The starting design is an 88-residue minibinder that lays a strand and a helix against its target, a bacterial Phage ABA sandwich domain-containing protein.

Target sequence: MSESAIEILEEQLKALLGDSVPDQAVYNINAAMELAGMLEAEGFTFQLKDMCPKSMTETNWRATFLKEDAAFSAENPQSSVAVCMAAVEALRNGS

Starting design: DEAREEVERVIEIIREEFGEENREAAEEAIEVIREALEEADDMRVEEVFYSSSANGYRYMQVVLLLEDKRIRIELALEGIEVEIEEAQ

This is the structural model for those sequences.
């Protein structure tokens, strides 16, 4: 993911959650999972799956937030980015 | 090598998400993975899945493929289950 795309994602999170965004959530999987915990408090179920476990050269993760009948997913080579992207989608459309 | 990097990411998730709630189960899972990596140069991670919710549900499944066996590790907050199946 390009640096400008990451900056956009960080701004989207800040617009939705303000100062509550865990520090370094886009870069660090543990911080991203703290963010997932905030969505769980809103009633979402969180899922994270490695989509390319058998590949020697490709990495792709899918993060999903589920609430009632709706699912909000995103995929990215970095797991933390996938979680943040799915969280933005869930907060914009599922809250 | 990339299988090793995937294993390290999986171990990090296990440690952070299960290490406080059930340290013994988390350490057992990590040990199983590390021993498999040392035992077989061709070990691959075949499946990684994690799920959680505010109700205290937290679940992870990791499947490791060695040359002639599969090791399935299932983690929940209450414990771990490890199953070894012969492949063929």
């Amino acid at each position: 993911m390009s640096e400008s795309a990451i900056e956009i994602l960080e701004e989207q999170l800040k617009a939705l959650l303000g100062d509550s965004v865990p520090d370094q959530a886009v870069y660090n999987i543990n911080a991203a999972m703290e963010l997932a915990g905030m969505l769980e408090a809103e009633g979402f179920t969180f899922q994270l799956k490695d989509m390319c476990p058998k590949s020697m050269t490709e990495t792709n993760w899918r993060a999903t937030f589920l609430k009632e009948d709706a699912a909000f997913s995103a995929e990215n080579p970095q797991s933390s980015v996938a979680v943040c992207m799915a969280a933005v989608e869930a907060l914009r459309n599922g809250s | 090598d990339e299988a090793r990097e995937e294993v390290e990411r999986v171990i990090e998730i296990i440690r952070e998400e299960f290490g406080e709630e059930n340290r013994e189960a988390a350490e057992e899972a990590i040990e199983v993975i590390r021993e498999a990596l040392e035992e077989a140069d061709d070990m691959r991670v075949e499946e990684v899945f994690y799920s959680s919710s505010a109700n205290g549900y937290r679940y992870m499944q990791v499947v490791l493929l060695l040359e002639d066996k599969r090791i399935r590790i299932e983690l929940a907050l209450e414990g771990i289950e490890v199953e070894i199946e012969e492949a063929q």

The binder's first strand pairs with a target strand, backbone to backbone: V48 with the target's D50, Y50 with its L48, and S52 with its F46. Alongside, the binder's first helix brings E12, E16 and E17 up to the target's helical N30 and M33. Throughout, residues belong to the binder unless they are identified as the target's.

Every structure and effect here is computed, and none has been confirmed by experiment. Each mutant is built on the working design, the best one so far, and compared with it.

It seems that V45Q/S52T, placed in the starting design, is very unfavorable to predicted binding. The mutant has no dependable pose. V45 only grazes the target's P53 and K54, while S52 joins the strand pairing and hydrogen bonds to the target's E40. Threonine keeps the hydroxyl but adds a methyl that may not fit, though either mutation could be responsible.

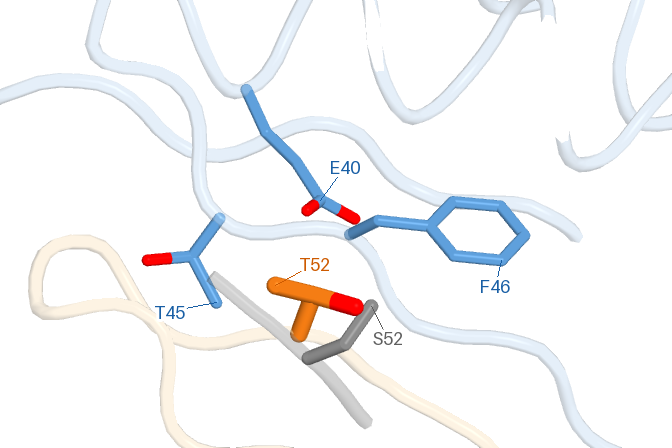
S52T with the target's E40, T45 and F46; close-ups show the old side chain in gray, the new one in orange and target residues in blue. Each close-up shows one of several predicted models, with close polar atoms joined by dashes; the text goes by what most predictions agree on, which may be fewer bonds.

The R44N/E46Y variant seems, by prediction, to bind far less strongly than the working design. At the start of the strand, R44 brushes the target's M56 and E46 lies against its K54. Removing an acid beside that lysine could be costly, but with no reliable complex, the explanation stays tentative.

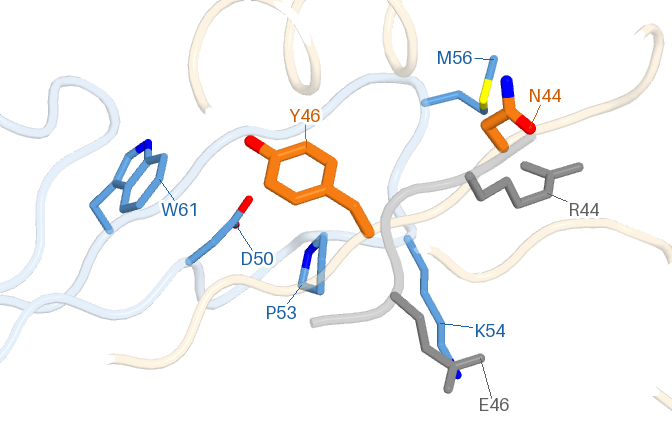
R44N and E46Y with the target's D50, K54 and M56.

With E12D/S52E in place, the target is modelled as engaged much worse, and no clear placement emerges. E12D shortens a side chain that hydrogen bonds to the target's N30. S52E replaces the hydroxyl that bonds to the target's E40 with a second acid, a plausible source of repulsion.

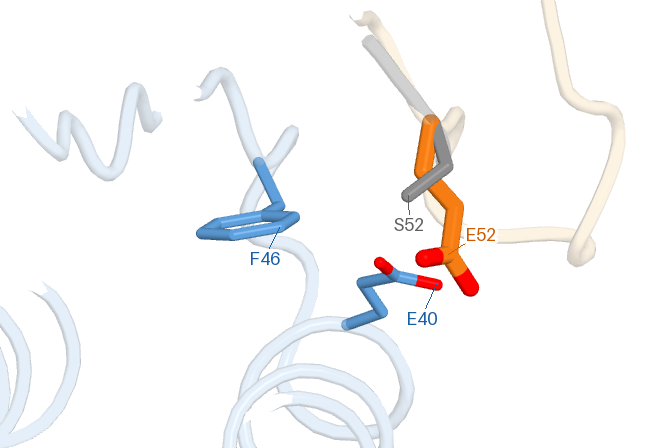
S52E with the target's E40 and F46.

I13T/E46K is expected to weaken binding sharply, leaving the pose uncertain. I13 sits on the helix, just within reach of the target's hydrophobic I29, M33 and L48, and threonine is smaller and more polar. E46K puts a positive charge beside the target's K54. Both could hurt, and their effects cannot be separated.

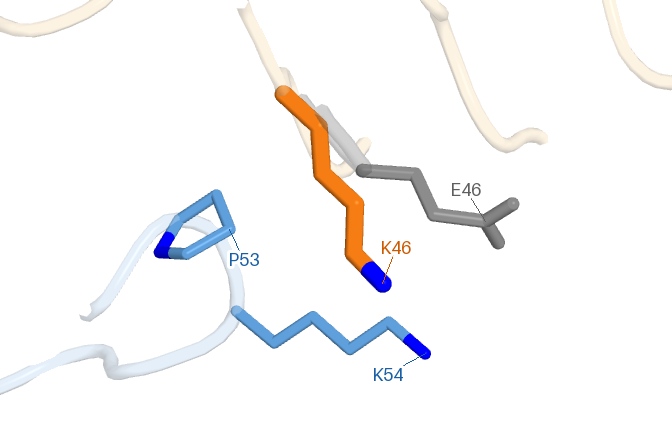
E46K with the target's P53 and K54.

It seems that E16T/S51E is favorable to predicted binding, and it becomes the working design. T16 rests against the target's N30, as E16 does. On the strand, S51 hydrogen bonds to the backbone of the target's F46, whereas the longer E51 lies across its T45 and Q47 and hydrogen bonds to Q47. That broader contact may help, although the credit belongs to the pair.

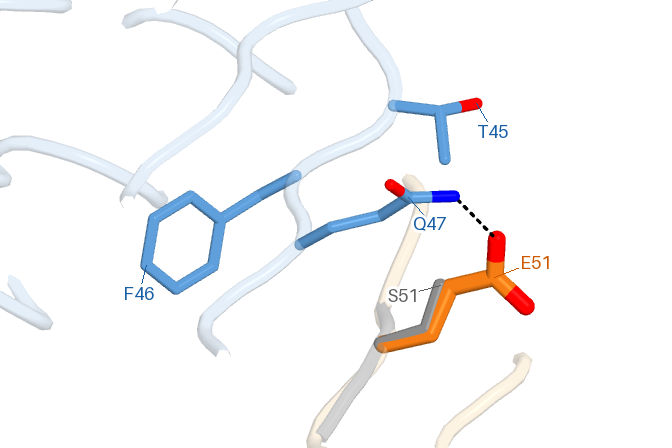
S51E with the target's T45, F46 and Q47.

The I13R/A54L variant is predicted to bind far less strongly than the working design, with no settled pose. I13 now leans on the target's I29, so arginine would bring a charge into hydrophobic surroundings. A54, in the loop after the strand, lightly meets the target's E40, and leucine there might add crowding.

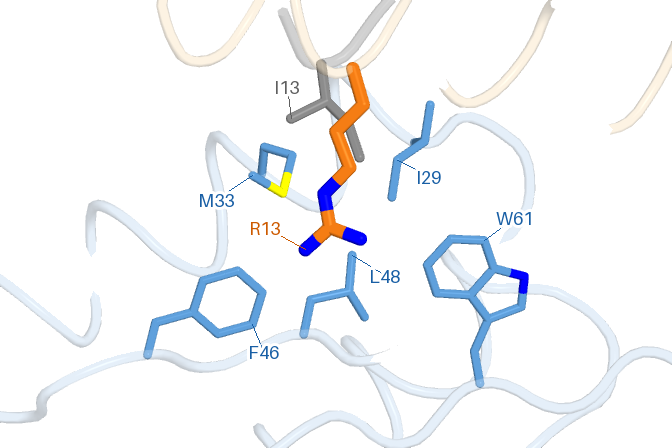
I13R with the target's I29, M33 and L48.

With A54P in place, the modelled binder engages the target about as well as before. The proline ring settles against the target's G43 and F44, and S53 trades its packing against the target's T45 for a hydrogen bond. R44, meanwhile, slips off the target's M56. The changes appear to balance, and alanine stays.

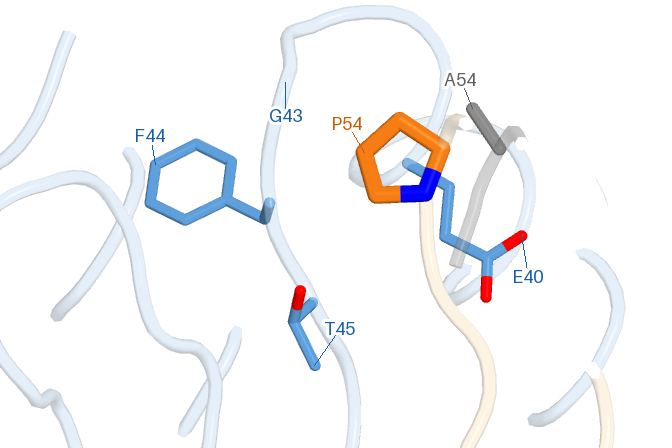
A54P with the target's E40, G43, F44 and T45.

R9I is expected to improve binding greatly, and it is carried forward. The arginine on the first helix only skims the target's W61 and S79, while isoleucine packs against its I29 and W61. A compact, branched hydrocarbon probably suits this patch much better than a long, charged side chain. Contacts also appear elsewhere: E6 meets the target's W61, and R44 lies against its K54 and hydrogen bonds to that residue's backbone.

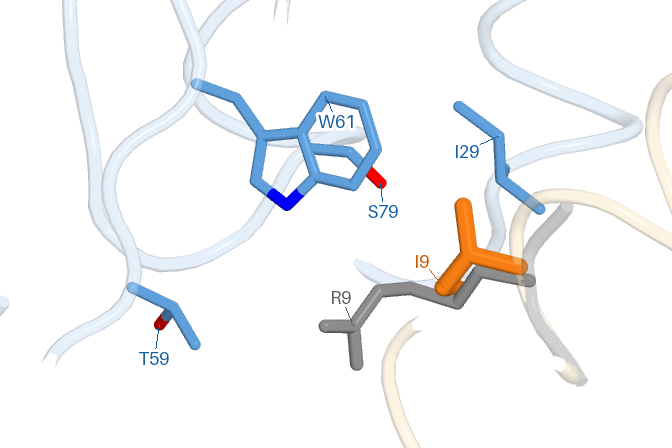
R9I with the target's I29, W61 and S79.

Placed in the working design, Y50D seems highly unfavorable to predicted binding, and the pose is no longer trustworthy. Y50 pairs its backbone with the target's L48 and rests its ring on the target's M33 and F46. Aspartate could still offer the backbone, but it likely leaves that hydrophobic surface poorly covered and puts a charge beside it.

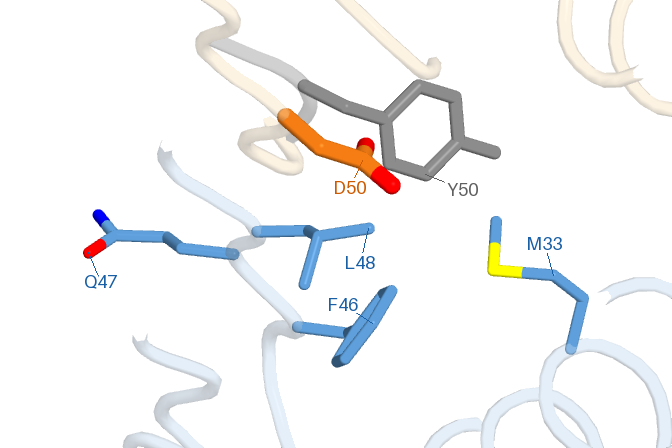
Y50D with the target's M33, F46 and L48.

The E12D variant is predicted to bind about as strongly as the working design, so E12 stays. The shorter acid loses the hydrogen bond to the target's N30 and only just reaches its I29 and N30. That bond appears dispensable. The result also points toward S52E as the trouble in E12D/S52E, though the background has changed since.

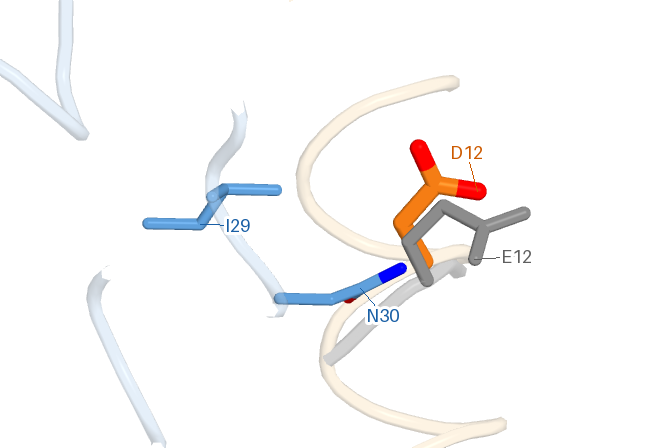
E12D with the target's I29 and N30.

With E2D/E51P in place, predicted engagement is much worse, with no credible pose. E2D shortens the side chain resting on the target's M56, and E51P removes the one spanning its T45 and Q47. Proline also lacks a backbone NH and fits poorly within a paired strand, making it the likelier culprit, though it is not tested alone.

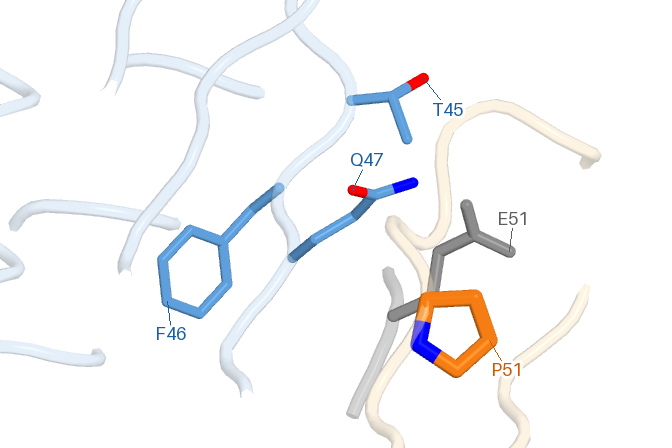
E51P with the target's T45, F46 and Q47.

T16H/V45I is expected to leave binding about as it is, and is not kept. Histidine still touches the target's N30, but the hydrogen bonds to it from T16 and E12 both go. Position 45 gains a backbone hydrogen bond to the target's K54, which may offset the loss.

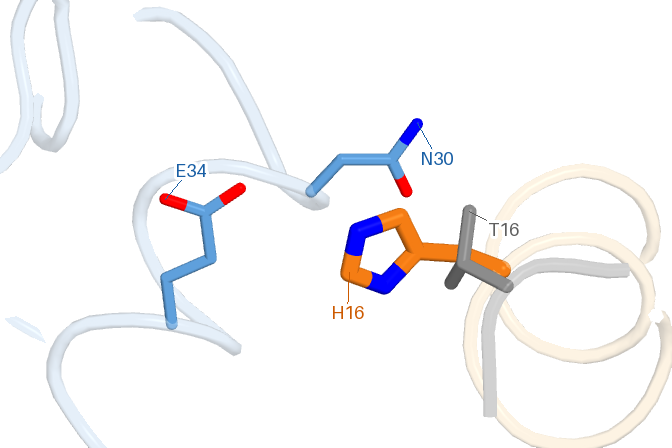
T16H with the target's N30 and E34.

It seems that E2L/S53N favors predicted binding, and it becomes the working design. Where E2 meets only the target's M56, leucine spreads along its loop over M56, T57 and E58. An uncharged, hydrophobic side chain plausibly suits the methionine and the neighboring acid. N53 rests on the target's T45 as serine does, and A54 now packs against its E40. The gain comes despite lost contacts with the target's K54, including a salt bridge from E46, and neither mutation can claim it alone.

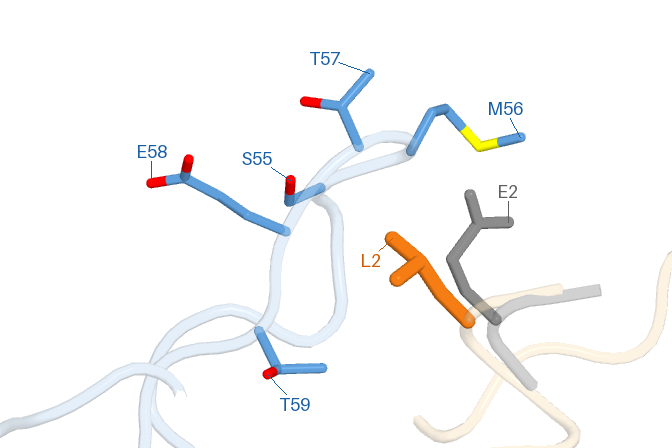
E2L with the target's M56, T57 and E58.

The R44M variant seems, as modelled, to bind about as strongly as the working design. Arginine hardly reaches the target's K54, while methionine lies against both its K54 and M56, and V45 gains a backbone hydrogen bond to that lysine. The contacts don't explain why no benefit follows, and R44 remains.

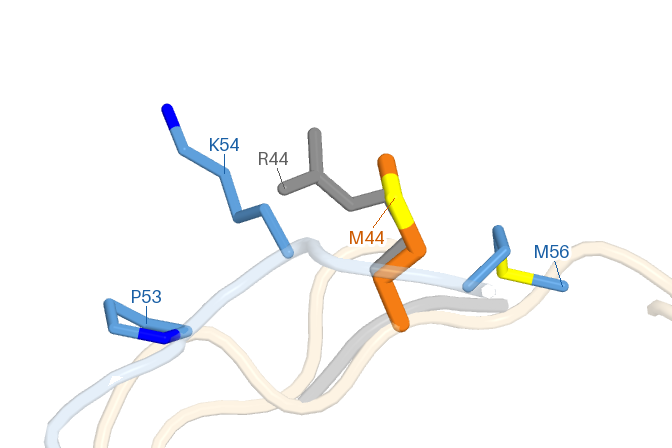
R44M with the target's P53, K54 and M56.

With E6V/N53L in place, the target is predicted to be engaged far worse, and the binder finds no convincing position. E6 sits close to the target's D50, so removing its charge might look helpful. But valine is short and less comfortable in a helix, and leucine replaces a polar neighbor of the target's T45. Which mutation matters is unresolved.

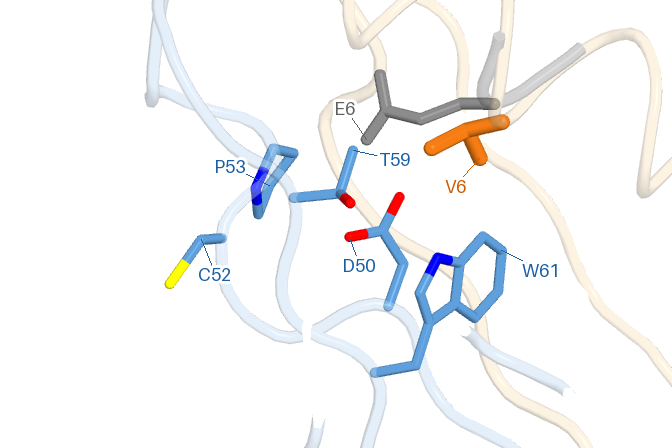
E6V with the target's D50, T59 and W61.

T16H/I30V is expected to leave binding essentially unchanged, and is set aside. Histidine lies against the target's N30 and E34, and again T16's and E12's hydrogen bonds to N30 disappear. Position 30, on the binder's second helix, makes no lasting target contact with either side chain. Small gains elsewhere, such as L65 meeting the target's K54, may compensate.

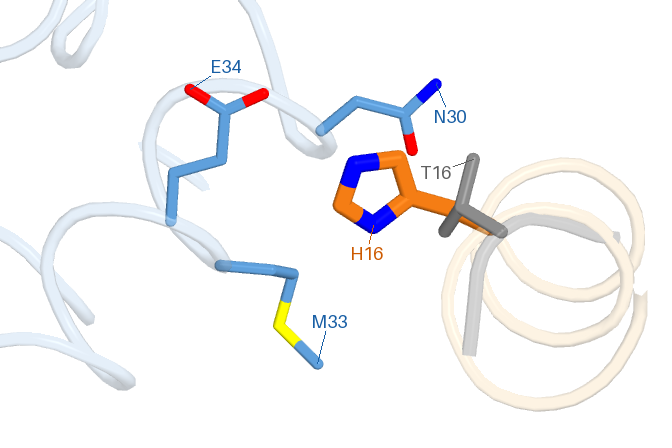
T16H with the target's N30, M33 and E34.

It seems that E12L, placed in the working design, is strongly unfavorable to predicted binding, with no reliable pose. Losing E12's hydrogen bond to the target's N30 is an unlikely explanation, since E12D and both T16H mutants lose it without penalty. The position may instead need a polar or acidic side chain, which aspartate supplies and leucine does not.

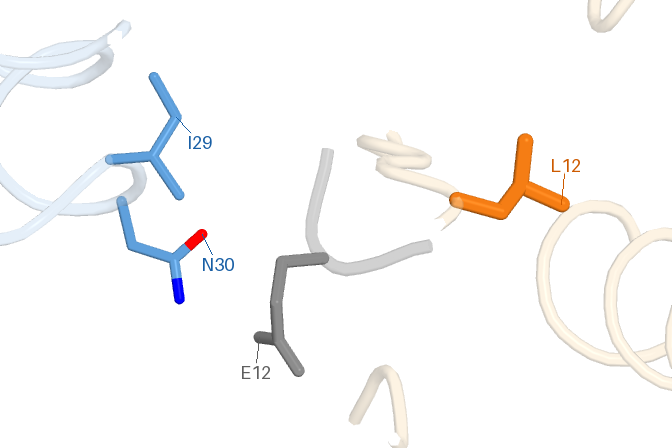
E12L with the target's I29 and N30.

The A54P variant, tried again on the current working design, is predicted to bind about as strongly. Proline keeps alanine's contact with the target's E40 and adds its G43 and F44. This loop position seems to accommodate the ring without profiting from it, so alanine stays.

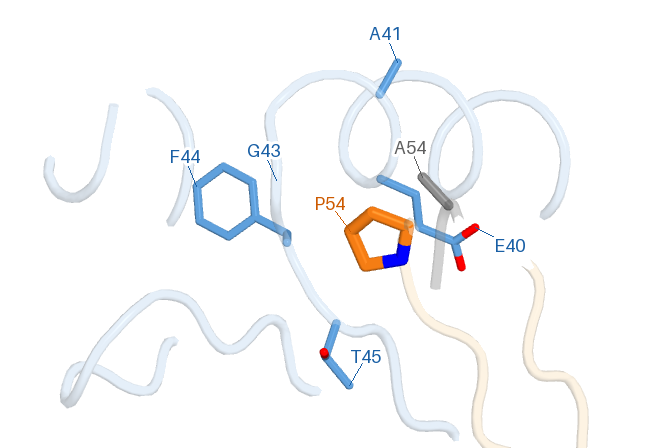
A54P with the target's E40, G43 and F44.

With A3L/A54P in place, the target is modelled as engaged about as well as by the working design. Position 3, on the first helix, has no consistent target contact as alanine or leucine. P54 again meets the target's E40, G43 and F44, and V45 picks up the backbone bond to its K54. Neither mutation is kept.

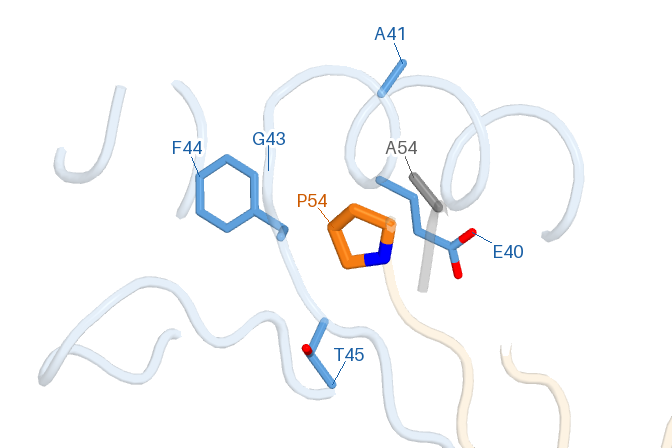
A54P with the target's E40, A41, G43 and F44.

The best design overall carries E2L/R9I/E16T/S51E/S53N. It has a confidently modelled interface and is predicted to bind far better than the start.

Final design: DLAREEVEIVIEIIRTEFGEENREAAEEAIEVIREALEEADDMRVEEVFYESNANGYRYMQVVLLLEDKRIRIELALEGIEVEIEEAQ

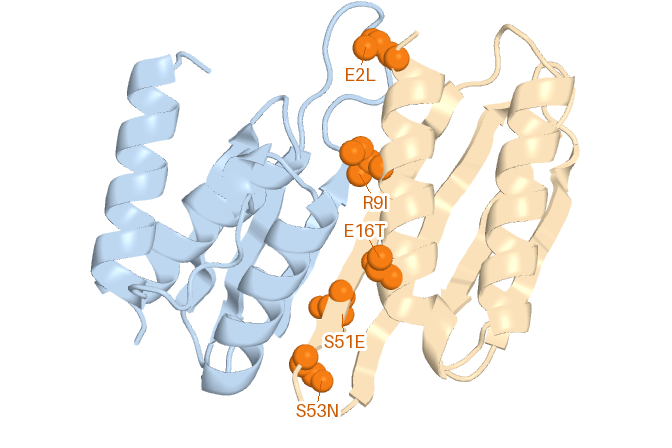
The whole final complex, with the target in pale blue, the binder in pale orange and side chains that differ from the start as orange spheres.

For this target, the predictions favor a paired strand with a helix packed beside it. V48, Y50 and S52 supply the backbone pairing. The favored side chains along the strand are an aromatic at 50 over the target's M33 and F46, a long polar residue at 51 reaching its Q47, and a small hydroxyl at 52 facing its E40. On the helix, the clearest gain comes from isoleucine at 9, against the target's I29 and W61. Hydrophobic I13 adjoins that patch, L2 covers the target's M56 loop, and polar residues at 12 and 16 face its N30. The support for L2, T16, E51 and N53 comes only from paired mutations.

The predictions argue most directly against aspartate at 50 and leucine at 12. Double mutants add less certain warnings against proline within the strand, larger residues at 52, polar or charged residues at 13, and replacing E46 beside the target's K54. Extra contacts from positions 44 and 54 bring no predicted benefit, so the better prospect is to preserve the strand pairing and cover the target's hydrophobic patch with compact nonpolar side chains.